An antibody Fv against a Bacteroidota MGMT family protein

The target is an MGMT family protein from Bacteroidota. Its site combines an arginine-bearing helix with neighbouring loops and helices, mixing charged side chains with nonpolar patches.

Target sequence: MKRPFSPDTPPTRYDREDFRRQVYQVVRAIPRGRVLSYGGIARLIGHPSRARAVGTALKNAPEGIPCHRVVDSRGRIVPGWPRQRELLEGEGVRFSDEVRVDMRRCAWDFDQE

Starting Fv: VH: QVQLQESGPGLVKPSETLSLTCTVSGFSVSLDFWHWVRQAPGKGLEWLGVIYSIKITYYNTPFTSRLTISVDTSKNQFSLKLSSVTAADTAVYYCARGDSDGLSHWGQGTLVTVSS VL: EIVLTQSPDFQSVTPKEKVTITCRASQSVDDALHWYQQKPDQSPKLLIKHASKLESGIPSRFSGSGSGTDFTLTINSLEAEDAATYYCQQDYDPQVTFGQGTKLEIK

Numbering runs sequentially along each chain. Residues labelled heavy-chain or light-chain belong to the binder, and all others to the target. Every structure and outcome here is computed, with no affinity measurement behind it.

The first design, heavy-chain S28K/light-chain P94N, is a far poorer predicted binder than the start, which remains the running best. Heavy-chain Ser28 has no lasting contact, while light-chain Pro94 in CDR-L3 rests against Ala29, Ile30 and Pro31. The variant has no reliable pose. Losing the rigid proline is a plausible cause, but the replacements are not separated.

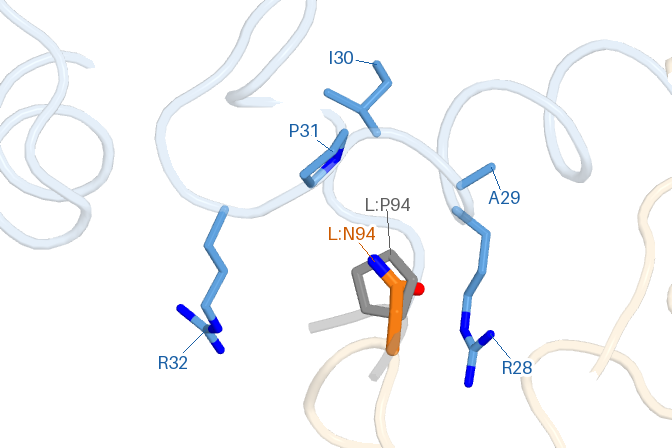
Light-chain P94N beside Ala29, Ile30 and Pro31, with the old side chain gray, the new one orange and target residues blue. In every panel, a dashed line is a polar contact in that particular model; the text follows the consensus of the predictions, so the two can differ.

Heavy-chain F33D/I56V comes out far behind in the prediction. Heavy-chain Phe33 in CDR-H1 lies against Gln25 and Arg28, and heavy-chain Ile56 in CDR-H2 meets Ala29, Trp108 and Phe110. Both replacements remove nonpolar surface, which may matter, although the new contacts cannot be determined.

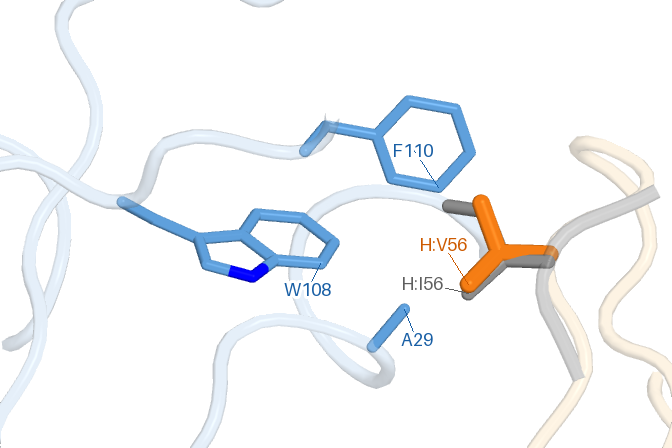
Heavy-chain I56V overlaid on the earlier pose, near Ala29, Trp108 and Phe110.

Heavy-chain L31H/light-chain Y92K gives a much poorer predicted binder. Heavy-chain Leu31 touches Arg21. Light-chain Tyr92 leans on Arg32 and Glu91, hydrogen-bonds to Glu91 and uses its backbone to bond to Arg69. No dependable complex emerges, perhaps because lysine trades the aromatic ring for a positive charge near arginines, though the histidine may contribute.

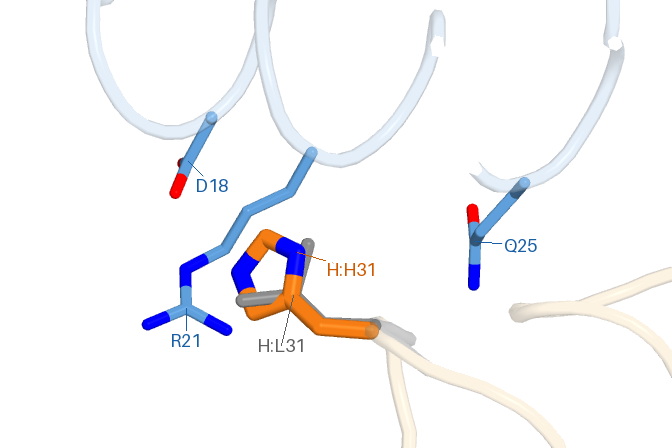
Heavy-chain L31H overlaid near Asp18, Arg21 and Gln25.

With light-chain D91G/P94Q, the prediction puts the design far behind. Light-chain Asp91 holds Arg28 through a salt bridge, close packing and a backbone hydrogen bond. Glycine cannot pair with that charge, and glutamine removes the proline's restraint. Together they may loosen CDR-L3, but the variant's placement is too uncertain to tell.

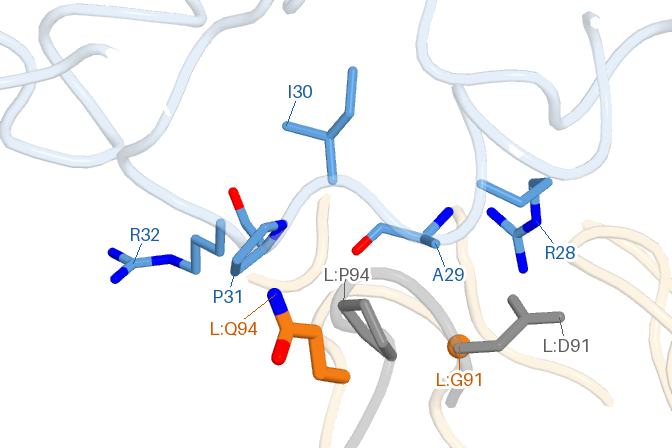
Light-chain D91G/P94Q overlaid along Arg28 to Arg32.

Light-chain D91Y alone is also a far poorer predicted binder. Its contacts are unresolved. Neither tyrosine nor the earlier glycine can form the salt bridge to Arg28, which suggests that this position needs its negative charge.

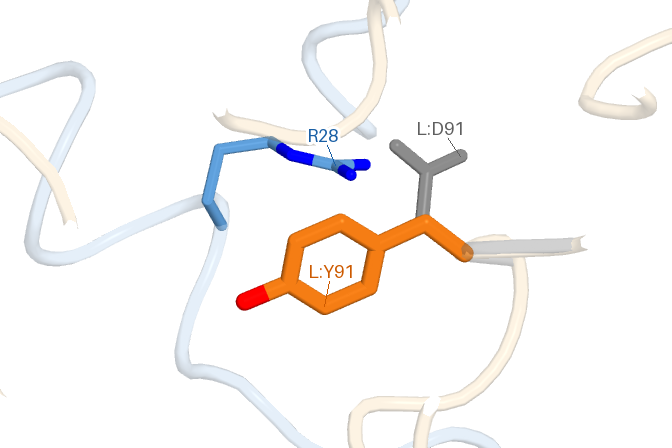
Light-chain D91Y overlaid beside Arg28.

Light-chain P94L falls far behind the running best in the prediction. Leucine is nonpolar, yet no trustworthy arrangement replaces the proline's fit against Ala29, Ile30 and Pro31. The ring's compact shape or backbone restraint probably matters, consistent with the asparagine and glutamine designs.

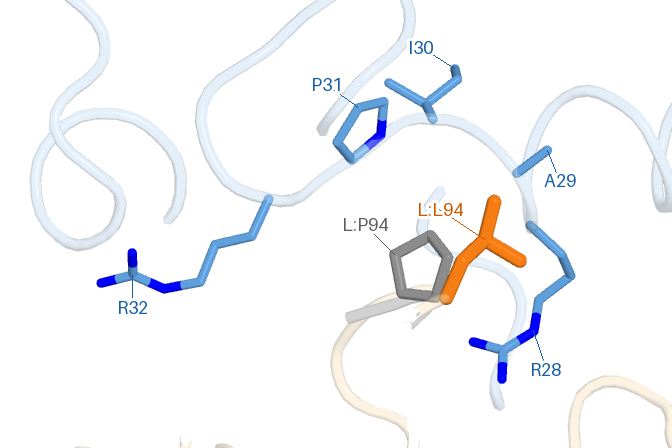
Light-chain P94L overlaid near Ala29, Ile30 and Pro31.

Heavy-chain F33R/I56L is a much poorer predicted binder. Arginine would put positive charge where phenylalanine touches Arg28, and leucine changes the branching beside Trp108 and Phe110. Repulsion is a reasonable guess, but with paired replacements and no settled pose, the cause stays open.

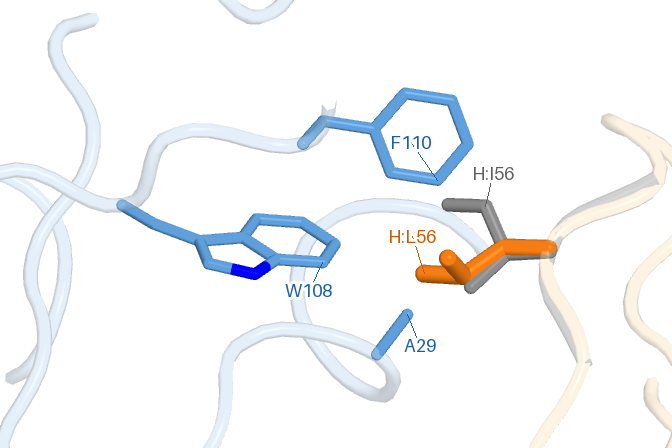
Heavy-chain I56L overlaid near Ala29, Trp108 and Phe110.

Light-chain D93Y comes out far behind in the prediction. Light-chain Asp93 sits against Arg32 and hydrogen-bonds to its backbone. The variant cannot be placed reliably, and a bulky neutral ring presumably fits this basic spot less well than a short carboxylate.

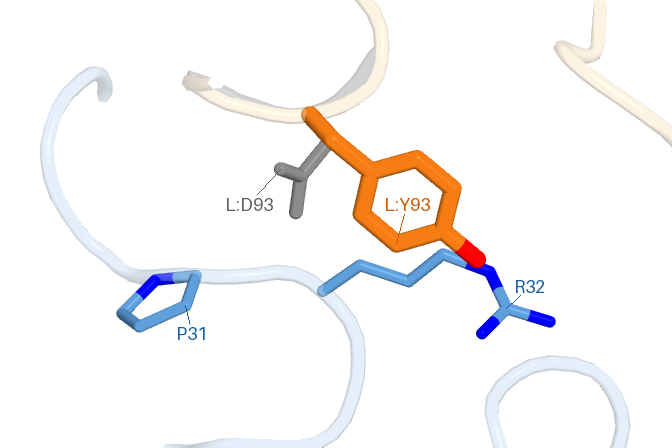
Light-chain D93Y overlaid beside Pro31 and Arg32.

Heavy-chain S53Y makes a far poorer predicted binder, so the start is still the running best. Heavy-chain Ser53 in CDR-H2 hydrogen-bonds to Gln25. Tyrosine carries its hydroxyl much farther out and may crowd the helix, although its position is undetermined.

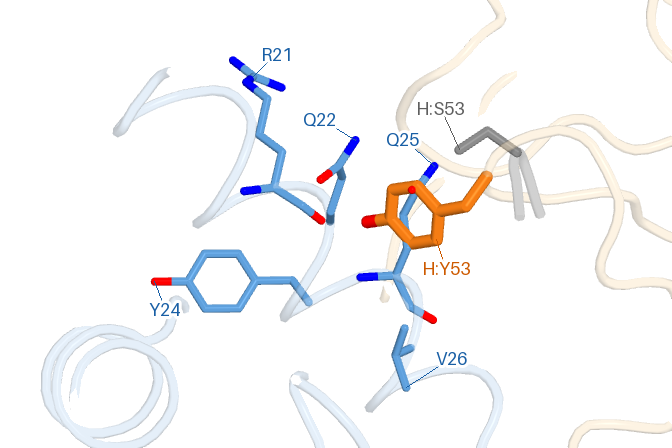
Heavy-chain S53Y overlaid near Arg21, Gln25 and Val26.

Heavy-chain S100A/light-chain A32N comes out ahead in the prediction and becomes the running best. In CDR-H3, heavy-chain Ser100 touches Ile65, whereas alanine reaches both Pro62 and Ile65, nonpolar partners that suit a methyl group. In CDR-L1, light-chain Ala32 has no persistent contact, whereas asparagine hydrogen-bonds to the Gly64 backbone. Elsewhere, heavy-chain Tyr52 gains contact with Gln25 and a hydrogen bond to the Arg28 backbone, and the backbone of heavy-chain Ser53 bonds to Gln25. Light-chain Lys53 loses its packing against Glu63. Either replacement could account for the gain, and both carry forward.

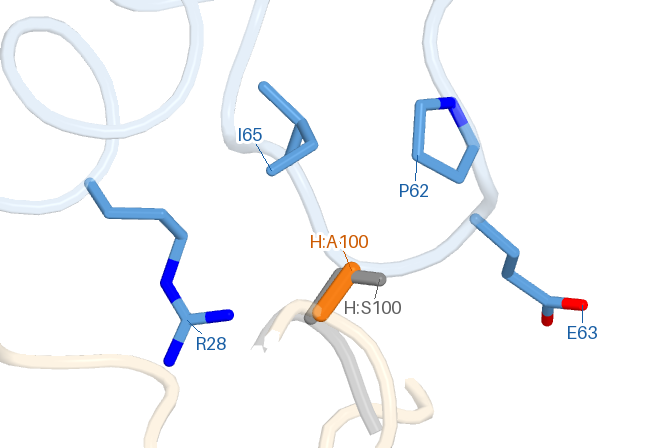
Heavy-chain S100A among Arg28, Pro62, Glu63 and Ile65.

Against this new running best, heavy-chain D99L/A100M is a far poorer predicted binder. Heavy-chain Asp99 bonds to Arg28 through its backbone, while heavy-chain Ala100 fits against Pro62 and Ile65. The new interface is uncertain. Added bulk or the loss of negative charge could disturb CDR-H3.

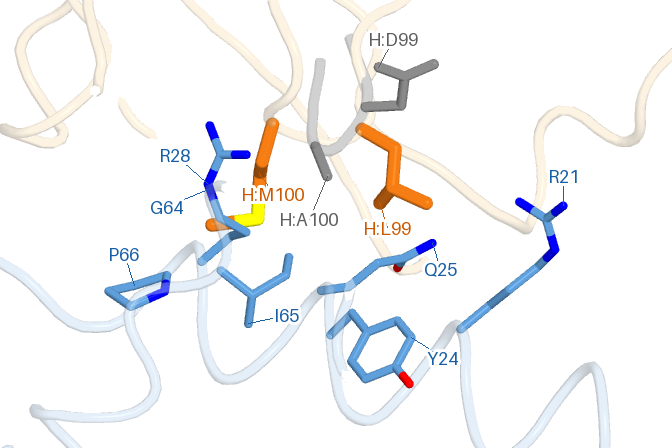
Heavy-chain D99L/A100M overlaid near Tyr24, Arg28 and Ile65.

Heavy-chain D32E lands far behind in the prediction. Heavy-chain Asp32 in CDR-H1 forms a salt bridge with Arg21, and the glutamate variant finds no convincing pose. Since the charge is unchanged, the extra methylene probably spoils the geometry.

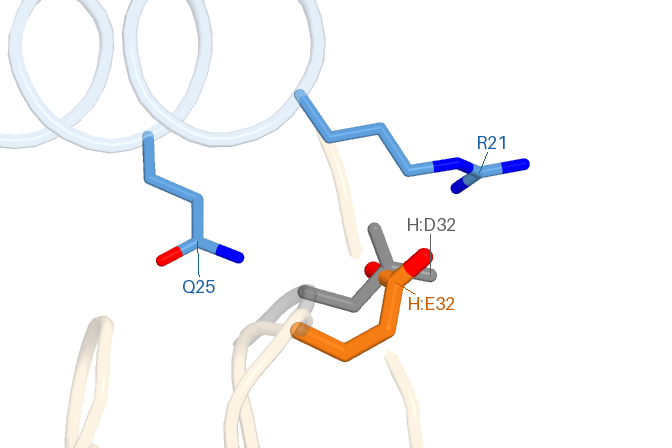
Heavy-chain D32E overlaid beside Arg21 and Gln25.

Heavy-chain I54Q/D99W yields a much poorer predicted binder. Glutamine puts a polar amide where heavy-chain Ile54 meets nonpolar Val26, and tryptophan adds a large ring where the binder's backbone bonds to Arg28. Either could hurt, and the modelled complex is too doubtful to distinguish them.

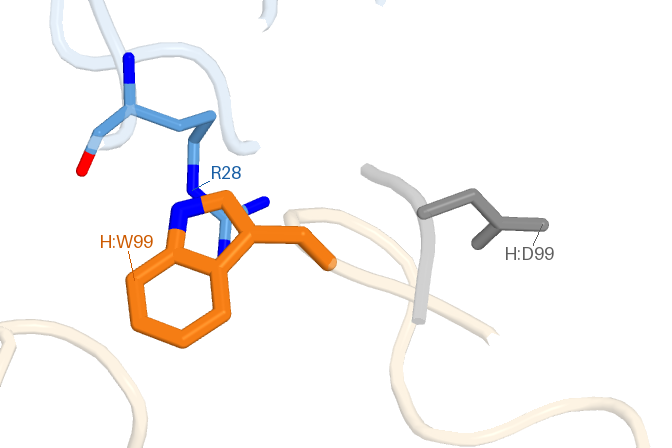
Heavy-chain D99W overlaid beside Arg28.

The prediction places heavy-chain Y52W far behind the running best. Heavy-chain Tyr52 lies across Gln25, Arg28 and Ala29 and hydrogen-bonds to the Arg28 backbone. Tryptophan's contacts cannot be established, but its wider ring and missing hydroxyl likely suit this stretch of helix poorly.

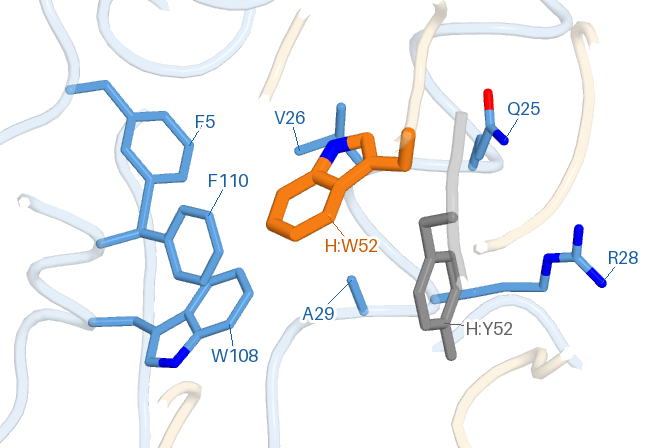
Heavy-chain Y52W near Gln25, Arg28 and Ala29.

Light-chain D31T is a better predicted binder and joins the running best. Light-chain Asp31 in CDR-L1 presses against Glu63, bringing negative charges together, whereas neutral threonine only grazes it. Relief of that repulsion probably explains the gain, even though light-chain His50 loses a hydrogen bond to the Glu63 backbone.

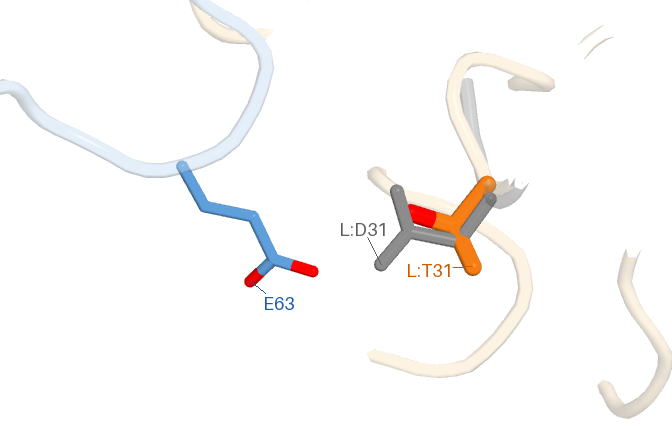
Light-chain D31T beside Glu63.

Heavy-chain I56V/light-chain D30G comes out about level in the prediction and is not carried forward. Valine keeps isoleucine's contacts with Trp108 and Phe110. Glycine gives up the salt bridge from light-chain Asp30 to Arg83, while light-chain Thr31 gains a hydrogen bond to Glu63, so the effects may offset each other. The tolerance of valine here suggests that heavy-chain F33D is the main liability in the earlier F33D/I56V design.

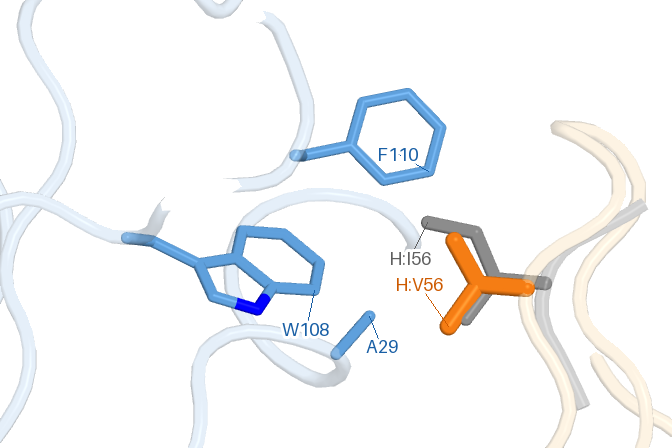
Heavy-chain I56V near Ala29, Trp108 and Phe110.

The best design overall carries heavy-chain S100A and light-chain D31T/A32N. It is a far better predicted binder than the start, and its interface is modelled with confidence.

Final Fv: VH: QVQLQESGPGLVKPSETLSLTCTVSGFSVSLDFWHWVRQAPGKGLEWLGVIYSIKITYYNTPFTSRLTISVDTSKNQFSLKLSSVTAADTAVYYCARGDADGLSHWGQGTLVTVSS VL: EIVLTQSPDFQSVTPKEKVTITCRASQSVDTNLHWYQQKPDQSPKLLIKHASKLESGIPSRFSGSGSGTDFTLTINSLEAEDAATYYCQQDYDPQVTFGQGTKLEIK

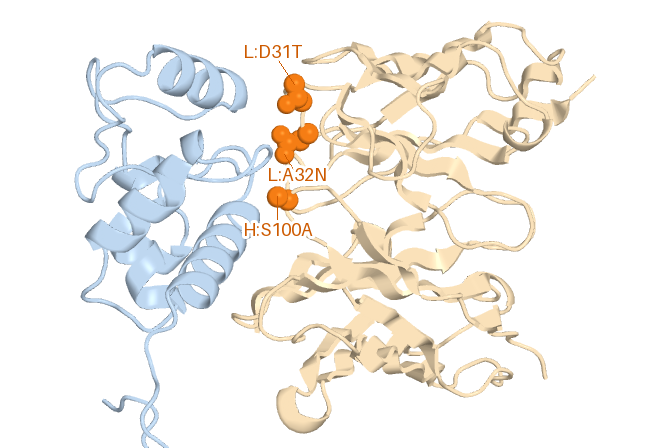
The final complex, with the target pale blue, the binder pale orange and side chains that differ from the start as orange spheres.

For this target, the predictions favor short acidic side chains facing the arginines: heavy-chain Asp32 at Arg21, light-chain Asp91 at Arg28 and light-chain Asp93 at Arg32. Along the helix and the loop that follows, they favor keeping aromatic heavy-chain Tyr52, small polar heavy-chain Ser53 and rigid light-chain Pro94. Aromatic heavy-chain Phe33 and light-chain Tyr92 and nonpolar heavy-chain Ile54 also look worth keeping, though that evidence comes from paired replacements. Isoleucine or valine appears acceptable at heavy-chain position 56.

The predicted gains lie along the target loop from Pro62 to Ile65, with neutral threonine at light-chain position 31 and, tested together, small nonpolar heavy-chain Ala100 and hydrogen-bonding light-chain Asn32. The predictions argue against placing an acid beside Glu63, removing the charge partner of Arg28, or enlarging closely fitted side chains, even by a step as small as aspartate to glutamate.